# Mutating a nanobody against an integrase SAM-like domain

The target is an integrase SAM-like N-terminal domain-containing protein from Gammaproteobacteria.

Target sequence: MRPANQYQAEKHMEHLLSRKLTGNRHTKVKEHTRRAKRIAAIIWTQFQVGPYQYQIKHLHWYLHSQTKHLKPATRYRYWLTIKNILKALNKEAGWIGQLQGTWIKPEGAKHHVTTKD

Starting nanobody, numbered sequentially rather than by an antibody scheme: DVQLVESGGGLVQPGGSLRLSCAASGDIFSKSTMGWYRQAPGKQRELVATINIFGITNYADSVKGRFTISRDNAKNTVYLQMNSLRPEDTAVYYCNAKRPVSPTTIASYWGQGTLVTVSS

Backbone model:
Amino acid sequence: MRPANQYQAEKHMEHLLSRKLTGNRHTKVKEHTRRAKRIAAIIWTQFQVGPYQYQIKHLHWYLHSQTKHLKPATRYRYWLTIKNILKALNKEAGWIGQLQGTWIKPEGAKHHVTTKD
Amino acid sequence: DVQLVESGGGLVQPGGSLRLSCAASGDIFSKSTMGWYRQAPGKQRELVATINIFGITNYADSVKGRFTISRDNAKNTVYLQMNSLRPEDTAVYYCNAKRPVSPTTIASYWGQGTLVTVSS
């Protein structure tokens, strides 16, 4: 289950999300999956873990150290991908509050609250 | 970058041992997963072993139990101890440092390589 290399980490992420990202437009699912595979490559390079071995510290490190120079809207898109990863791992409820940071929703997005389901 | 310098290659008989060393600059080494790769003539470069900044290691199946990667953070040096060498281990061995530098980019640095020949 622990990936032996970057490619395996990306494949594990792809498989994880292929089972959970349904019901949205295909373009958004492909975009989140592409981004998540890159997140998996970055985290594996740093920590030698794949998505099934993630701890909060791995995702916190990624969000705070690797996305800090991005524009706010772009940073928010990375946050949405992280939330999808958490949802796929059944960790959203337990971890989302500890991973909150300064990624600001785009101005138009402030009028919506994340709903259940 | 020319800041990775390998040493320790040479000619050795089957069953013998060699220890490869790779000295790196501090800011490359301290932030990087270090690795050894090898390339035999006519073949693609393949991963041999990696060691991350926390000391966690990975090995190719072909070298497990025979090769050991280690790092000395005080000397900014990574080592590959190669035991029970076989003719199939003959290759140029490359030191590698990989470091995430952005949400999408992994910086990768290579040494010049050191030749290991296993032959009677």

Every structure and every change in binding described here comes from computation, not measurement.

## Ile53 to Tyr

Problem: The nanobody's Ile53, in CDR2, only grazes target Gln46. What does a tyrosine do here?

Solution: It is predicted to be severely damaging, and the starting design remains the current lead. No reliable binding pose emerges. The ring may be too bulky, though such a faint original contact explains little.

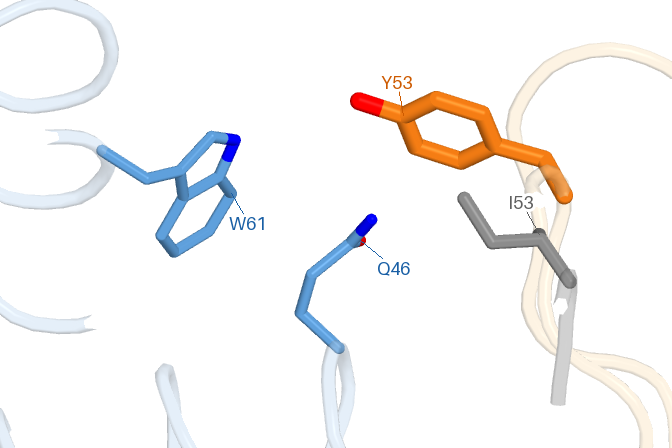
Ile53 to Tyr near Gln46 and Trp61, with the old side chain gray, the new one orange and target residues blue. Throughout, dashed lines are the polar contacts of just the one model drawn; the description keeps to bonds found in a majority of the models.

## Phe54 to Tyr

Problem: Phe54 in CDR2 rests against target Phe47. How does adding a hydroxyl affect it?

Solution: The variant ranks higher and becomes the current lead. Tyr54 keeps the aromatic packing and adds a hydrogen bond to target Gln46, which probably accounts for the gain. The nanobody's framework Leu47 also picks up contact with target Asn5.

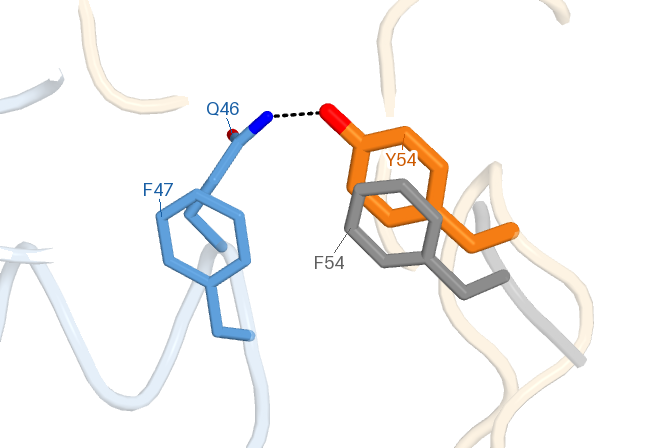
Phe54 to Tyr beside target Gln46 and Phe47.

## Pro103 to Arg and Thr104 to Asn

Problem: In CDR3, Pro103 makes a backbone hydrogen bond to target Tyr62 and nestles against Gln66, Thr67, Leu70 and Tyr78. Thr104 lies against target Arg38, bonding to it through the backbone. What if both change?

Solution: The pair ranks far lower and is dropped. The complex cannot be modelled with confidence. A long, charged arginine may fit poorly in proline's niche, but either mutation could be responsible.

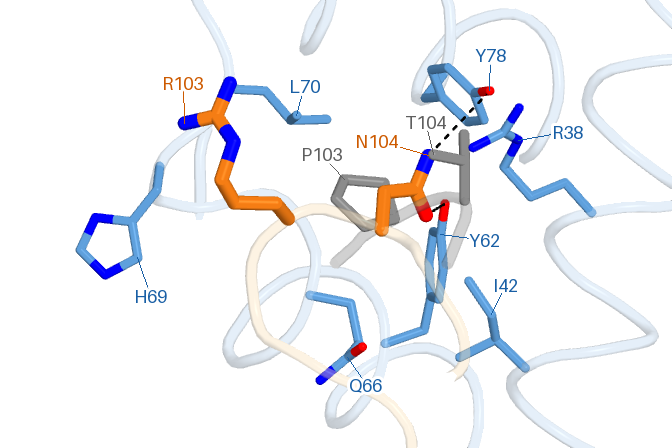
Pro103 to Arg and Thr104 to Asn, with target Arg38, Tyr62, Gln66, Leu70 and Tyr78.

## Asn58 to His

Problem: Asn58 in CDR2 hydrogen-bonds to the backbone of target Ala4 and touches Ala4, Trp44 and Gln48. How does histidine compare?

Solution: It is predicted to diminish binding sharply, so Asn58 stays. The pose becomes uncertain. Histidine can hydrogen-bond too, but its rigid ring may not fit the space.

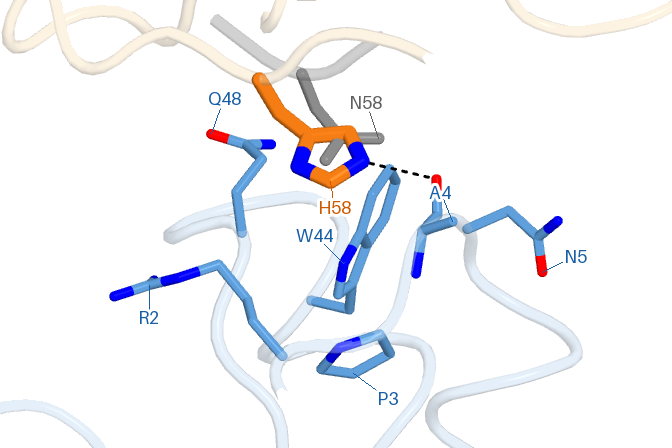
Asn58 to His near target Ala4, Trp44 and Gln48.

## Ile53 to Thr and Pro100 to His

Problem: Ile53 brushes target Gln46, while Pro100 in CDR3 sits against target Ile42, Thr45 and Trp61. What do more polar residues do at both sites?

Solution: They are predicted to be highly damaging, and neither is kept. No dependable complex forms in the model. Losing proline's compact, nonpolar fit is a plausible cause, though Thr53 may contribute.

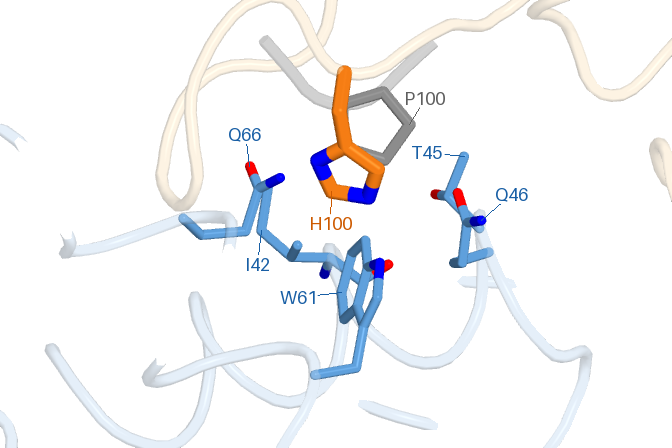
Pro100 to His, overlaid on the lead's pose, near target Ile42, Thr45 and Trp61.

## Ile56 to Asp and Pro103 to Trp

Problem: Ile56 in CDR2 skims target Phe47 and Gln48, and Pro103 occupies the niche by target Tyr62, Leu70 and Tyr78. How do an acid and a large aromatic fare?

Solution: The variant ranks much lower and is set aside. Its placement on the target is unresolved. Tryptophan may overfill the niche, but its effect cannot be separated from the new charge at 56.

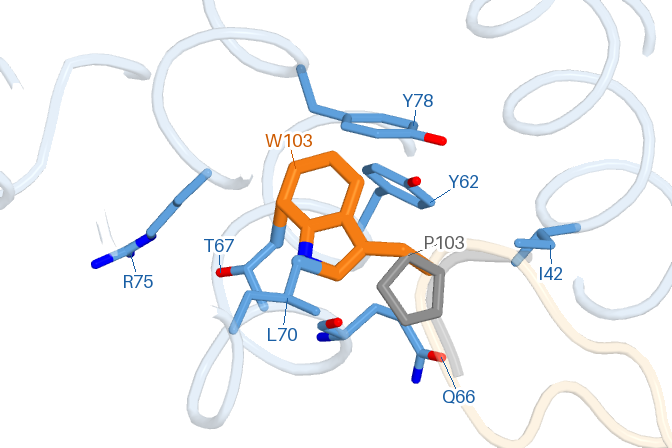
Pro103 to Trp among target Tyr62, Gln66, Thr67, Leu70 and Tyr78.

## Pro103 to Gly

Problem: Pro103 both stiffens CDR3 and contacts target Gln66, Thr67, Leu70 and Tyr78. What happens with no side chain there?

Solution: Predicted binding falls steeply, and the lead is unchanged. No convincing pose is found. Glycine offers almost no packing surface and probably loosens the loop.

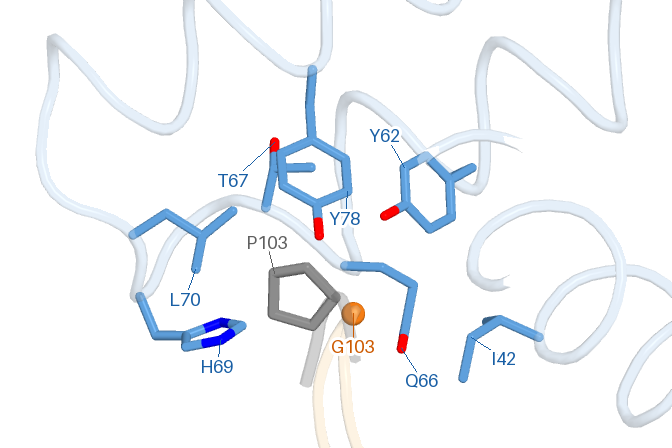
Pro103 to Gly, with target Tyr62, Gln66, Leu70 and Tyr78.

## Thr104 to Leu

Problem: Thr104 lies along target Arg38 and shares a backbone hydrogen bond with it. Does leucine suit this spot?

Solution: Leucine is predicted to be very damaging and is not kept. The model cannot settle on a pose. A wholly nonpolar side chain may be unwelcome beside the charged arginine.

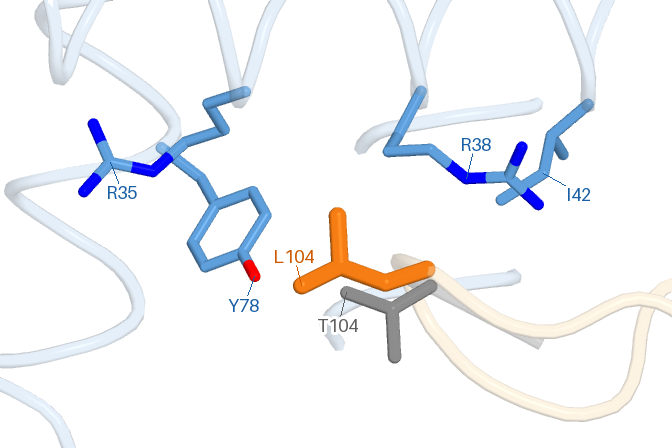
Thr104 to Leu near target Arg35, Arg38, Ile42 and Tyr78.

## Thr104 to Arg

Problem: What if the same Thr104, next to target Arg38, becomes an arginine itself?

Solution: The mutation is predicted to be tolerated, ranking about level, so the lead retains threonine. Arg104 preserves both the backbone bond and the packing with Arg38. Its flexible chain may turn the charge toward water, and leucine's problem seems not to be size alone.

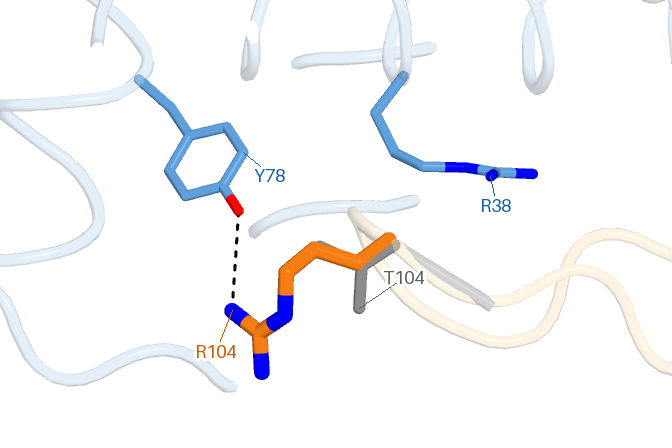
Thr104 to Arg beside target Arg38 and Tyr78.

## Pro103 to Val

Problem: Valine is nonpolar and close to proline in size. How does it do in Pro103's place against target Gln66, Thr67, Leu70 and Tyr78?

Solution: It ranks far below the current lead and is discarded. No trustworthy pose results. Valine branches right beside the backbone, which may crowd the niche or distort the loop.

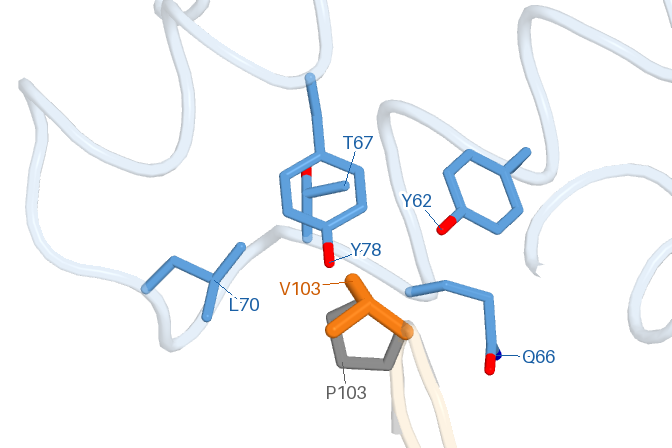
Pro103 to Val among target Tyr62, Gln66, Thr67, Leu70 and Tyr78.

## Ile53 to Glu and Ile106 to Ala

Problem: Ile53 has only its light touch on target Gln46, whereas Ile106 in CDR3 presses on target Ala41, Ile42 and Thr45. What follows from charging one and trimming the other?

Solution: Together they are predicted to diminish binding greatly, and both isoleucines stay. The binding mode is left uncertain. Alanine would cover less of the target helix, though Glu53 could also be at fault.

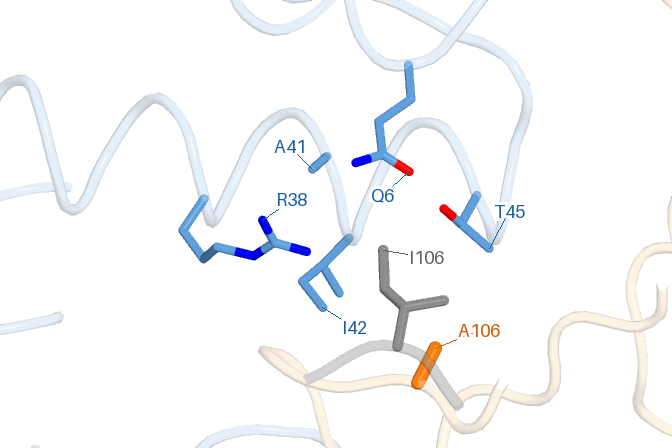
Ile106 to Ala, overlaid on the lead's pose, facing target Ala41, Ile42 and Thr45.

## Asn58 to Asp

Problem: Asn58 bonds to the backbone of target Ala4 and also contacts Trp44 and Gln48. How does an acid of the same shape behave?

Solution: Aspartate ranks far lower, leaving the lead as it is. The prediction gives no firm pose. With shape conserved, a likely cause is a negative charge partly shielded from water, where the amide could donate a hydrogen bond.

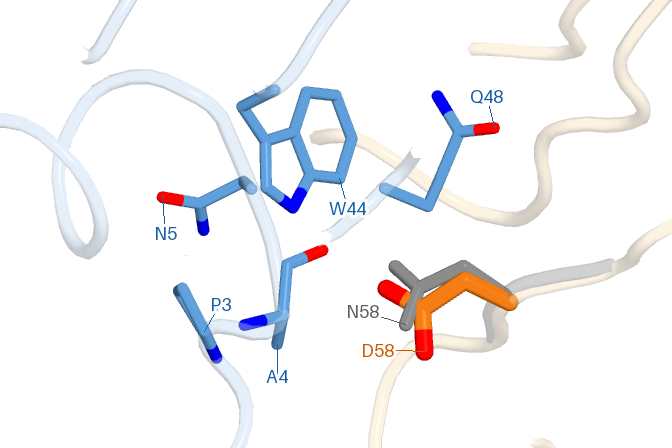
Asn58 to Asp, overlaid on the lead's pose, near target Ala4, Trp44 and Gln48.

## Pro103 to Ala and Thr105 to Val

Problem: Pro103 bonds through the backbone to target Tyr62 and fills the niche beside it, while Thr105 in CDR3 hardly reaches target Ile42. What do alanine and valine do together?

Solution: The pair is predicted to be advantageous and becomes the current lead. Ala103 keeps the Tyr62 bond and the packing on Leu70 and Tyr78, and gains a backbone-to-backbone hydrogen bond with target Gln66. Val105 only grazes target Arg38 and Ile42, and the nanobody's Asn52 loses a bond to target Gln48.

Unlike proline, alanine has a backbone NH to donate, and its methyl may fit where glycine is too little and valine too much. Still, neither mutation is tested alone, so the credit belongs to the pair.

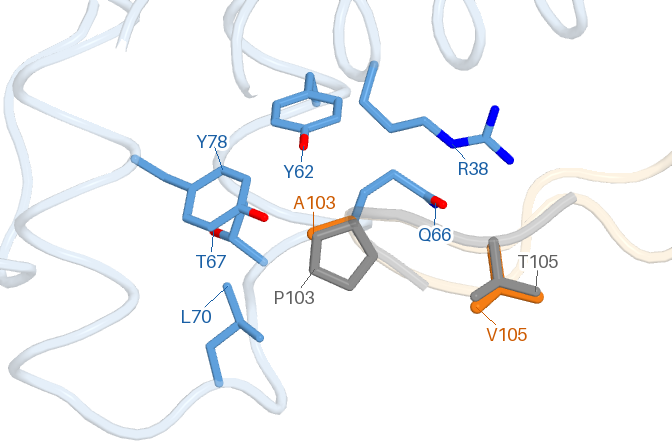
Pro103 to Ala and Thr105 to Val, with target Arg38, Tyr62, Gln66, Leu70 and Tyr78.

## Tyr54 to Gly

Problem: In the current lead, Tyr54 leans on target Phe47. What does removing the ring do?

Solution: The variant ranks lower, and tyrosine stays. Gly54 makes no lasting target contact, and the nanobody's Asn52 replaces its Thr50 in bonding to target Gln48. Lost aromatic packing is the likely cost.

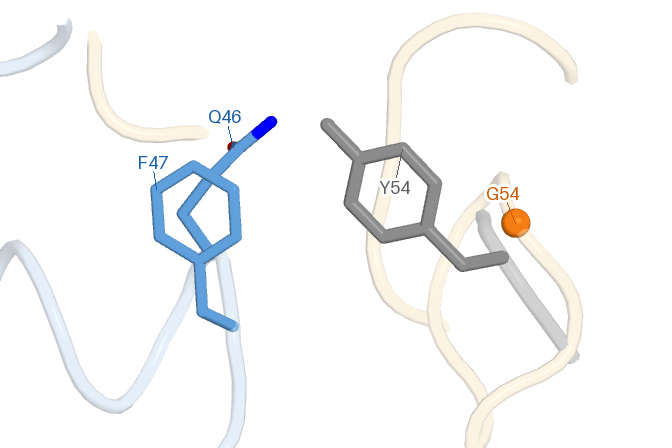
Tyr54 to Gly beside target Gln46 and Phe47.

## Ile106 to Thr

Problem: Ile106 covers target Ala41, Ile42 and Thr45. How does a smaller, polar residue with similar branching perform?

Solution: Threonine is predicted to be strongly damaging and is rejected. The nanobody has no well-defined pose. This single mutation suggests that the largely nonpolar patch needs a sizeable hydrophobic partner.

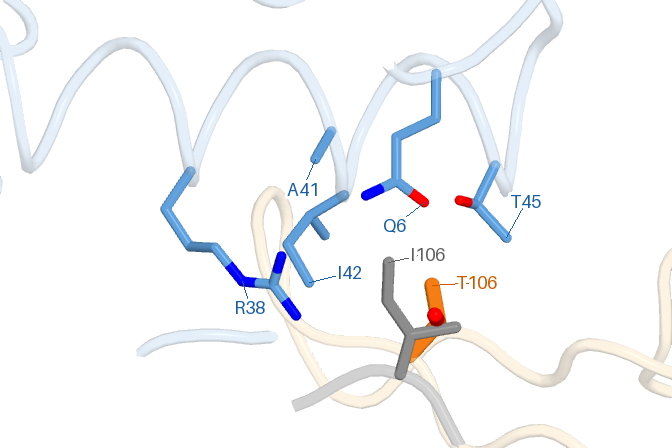
Ile106 to Thr, overlaid on the lead's pose, facing target Ala41, Ile42 and Thr45.

## Asn58 to Ile

Problem: Asn58 now touches target Ala4 and bonds to its backbone. What happens with a nonpolar side chain?

Solution: Predicted binding is essentially unchanged, and the lead keeps asparagine. Ile58 gives up the hydrogen bond but contacts target Ala4, Trp44 and Gln48, so the wider packing may offset the loss.

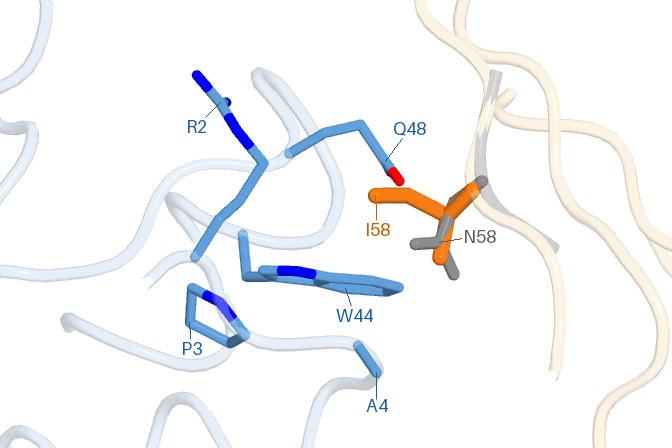
Asn58 to Ile near target Ala4, Trp44 and Gln48.

## Asn58 to Asp, with Ala103 and Val105

Problem: Asn58 still bonds to target Ala4, but CDR3 has changed since aspartate was tried. How does it fare in this background?

Solution: Again it ranks far lower and is dropped. The pose is once more unreliable. Since isoleucine is tolerated without the hydrogen bond, charge looks like the main problem.

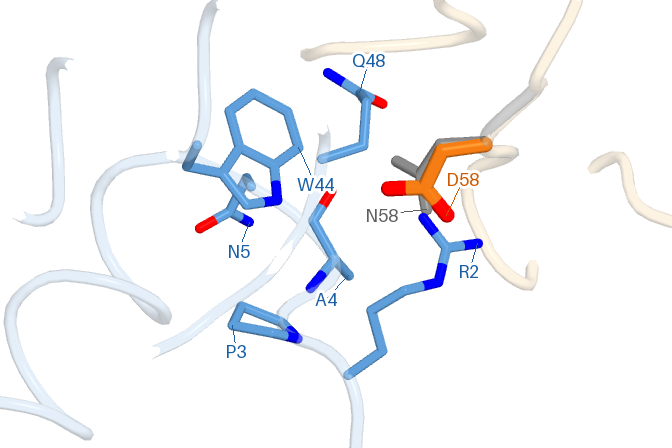
Asn58 to Asp, overlaid on the lead's pose, near target Arg2, Ala4, Trp44 and Gln48.

## Ile56 to Ser

Problem: Ile56 makes only glancing contact with target Arg2, Phe47 and Gln48. What does a small polar residue do here?

Solution: Serine is predicted to boost binding, and this variant becomes the current lead. Ser56 merely brushes Gln48, but its neighbours shift. The nanobody's Tyr54 regains its bond to target Gln46, and its Leu47 meets target Trp44. Asn52 trades packing on target Gln48 for a hydrogen bond, while Thr50 loses its own. The benefit is probably indirect, with a smaller side chain letting CDR2 settle.

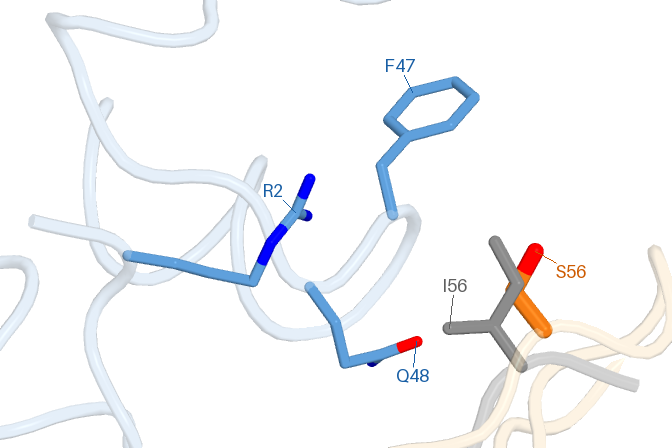
Ile56 to Ser near target Arg2, Phe47 and Gln48.

## The resulting design

The best design carries Phe54 to Tyr, Ile56 to Ser, Pro103 to Ala and Thr105 to Val. It ranks far higher than the start, and its interface is predicted with confidence.

Final nanobody: DVQLVESGGGLVQPGGSLRLSCAASGDIFSKSTMGWYRQAPGKQRELVATINIYGSTNYADSVKGRFTISRDNAKNTVYLQMNSLRPEDTAVYYCNAKRPVSATVIASYWGQGTLVTVSS

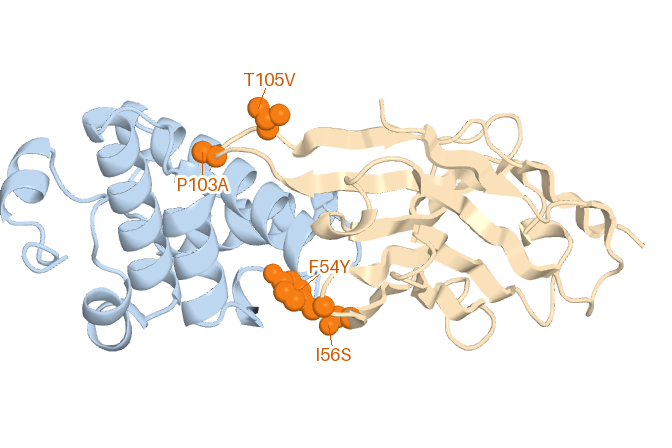
The final complex, with the target pale blue, the nanobody pale orange and the mutated side chains as orange spheres.

## What this target wants from a binder

The predictions favor a CDR3 that combines close packing with backbone hydrogen bonds. Nanobody Pro100 and Ile106 cover the target's helical surface at Ala41, Ile42, Thr45 and Trp61, and are best kept nonpolar. Ser102, Ala103 and Thr104 make backbone bonds to target Gln66, Tyr62 and Arg38. Position 103 suits proline or, in the higher-ranking pairing with Val105, alanine. Position 104 accepts threonine or arginine.

In CDR2, the predictions favor an aromatic at 54 against target Phe47, preferably a tyrosine that can reach Gln46. They also favor a small serine at 56 and an uncharged asparagine or isoleucine at 58, beside target Ala4. The nanobody's Thr33, Leu47, Asn52 and Lys98 add contacts but are never varied.

The mutations to avoid, by prediction, are tyrosine at 53, glycine at 54, histidine or aspartate at 58, glycine or valine at 103, leucine at 104 and threonine at 106. Arginine or tryptophan at 103, histidine at 100 and alanine at 106 are suspect, though seen only in pairs. Every variant that replaces Ile53 ranks far lower, so even a light contact calls for care.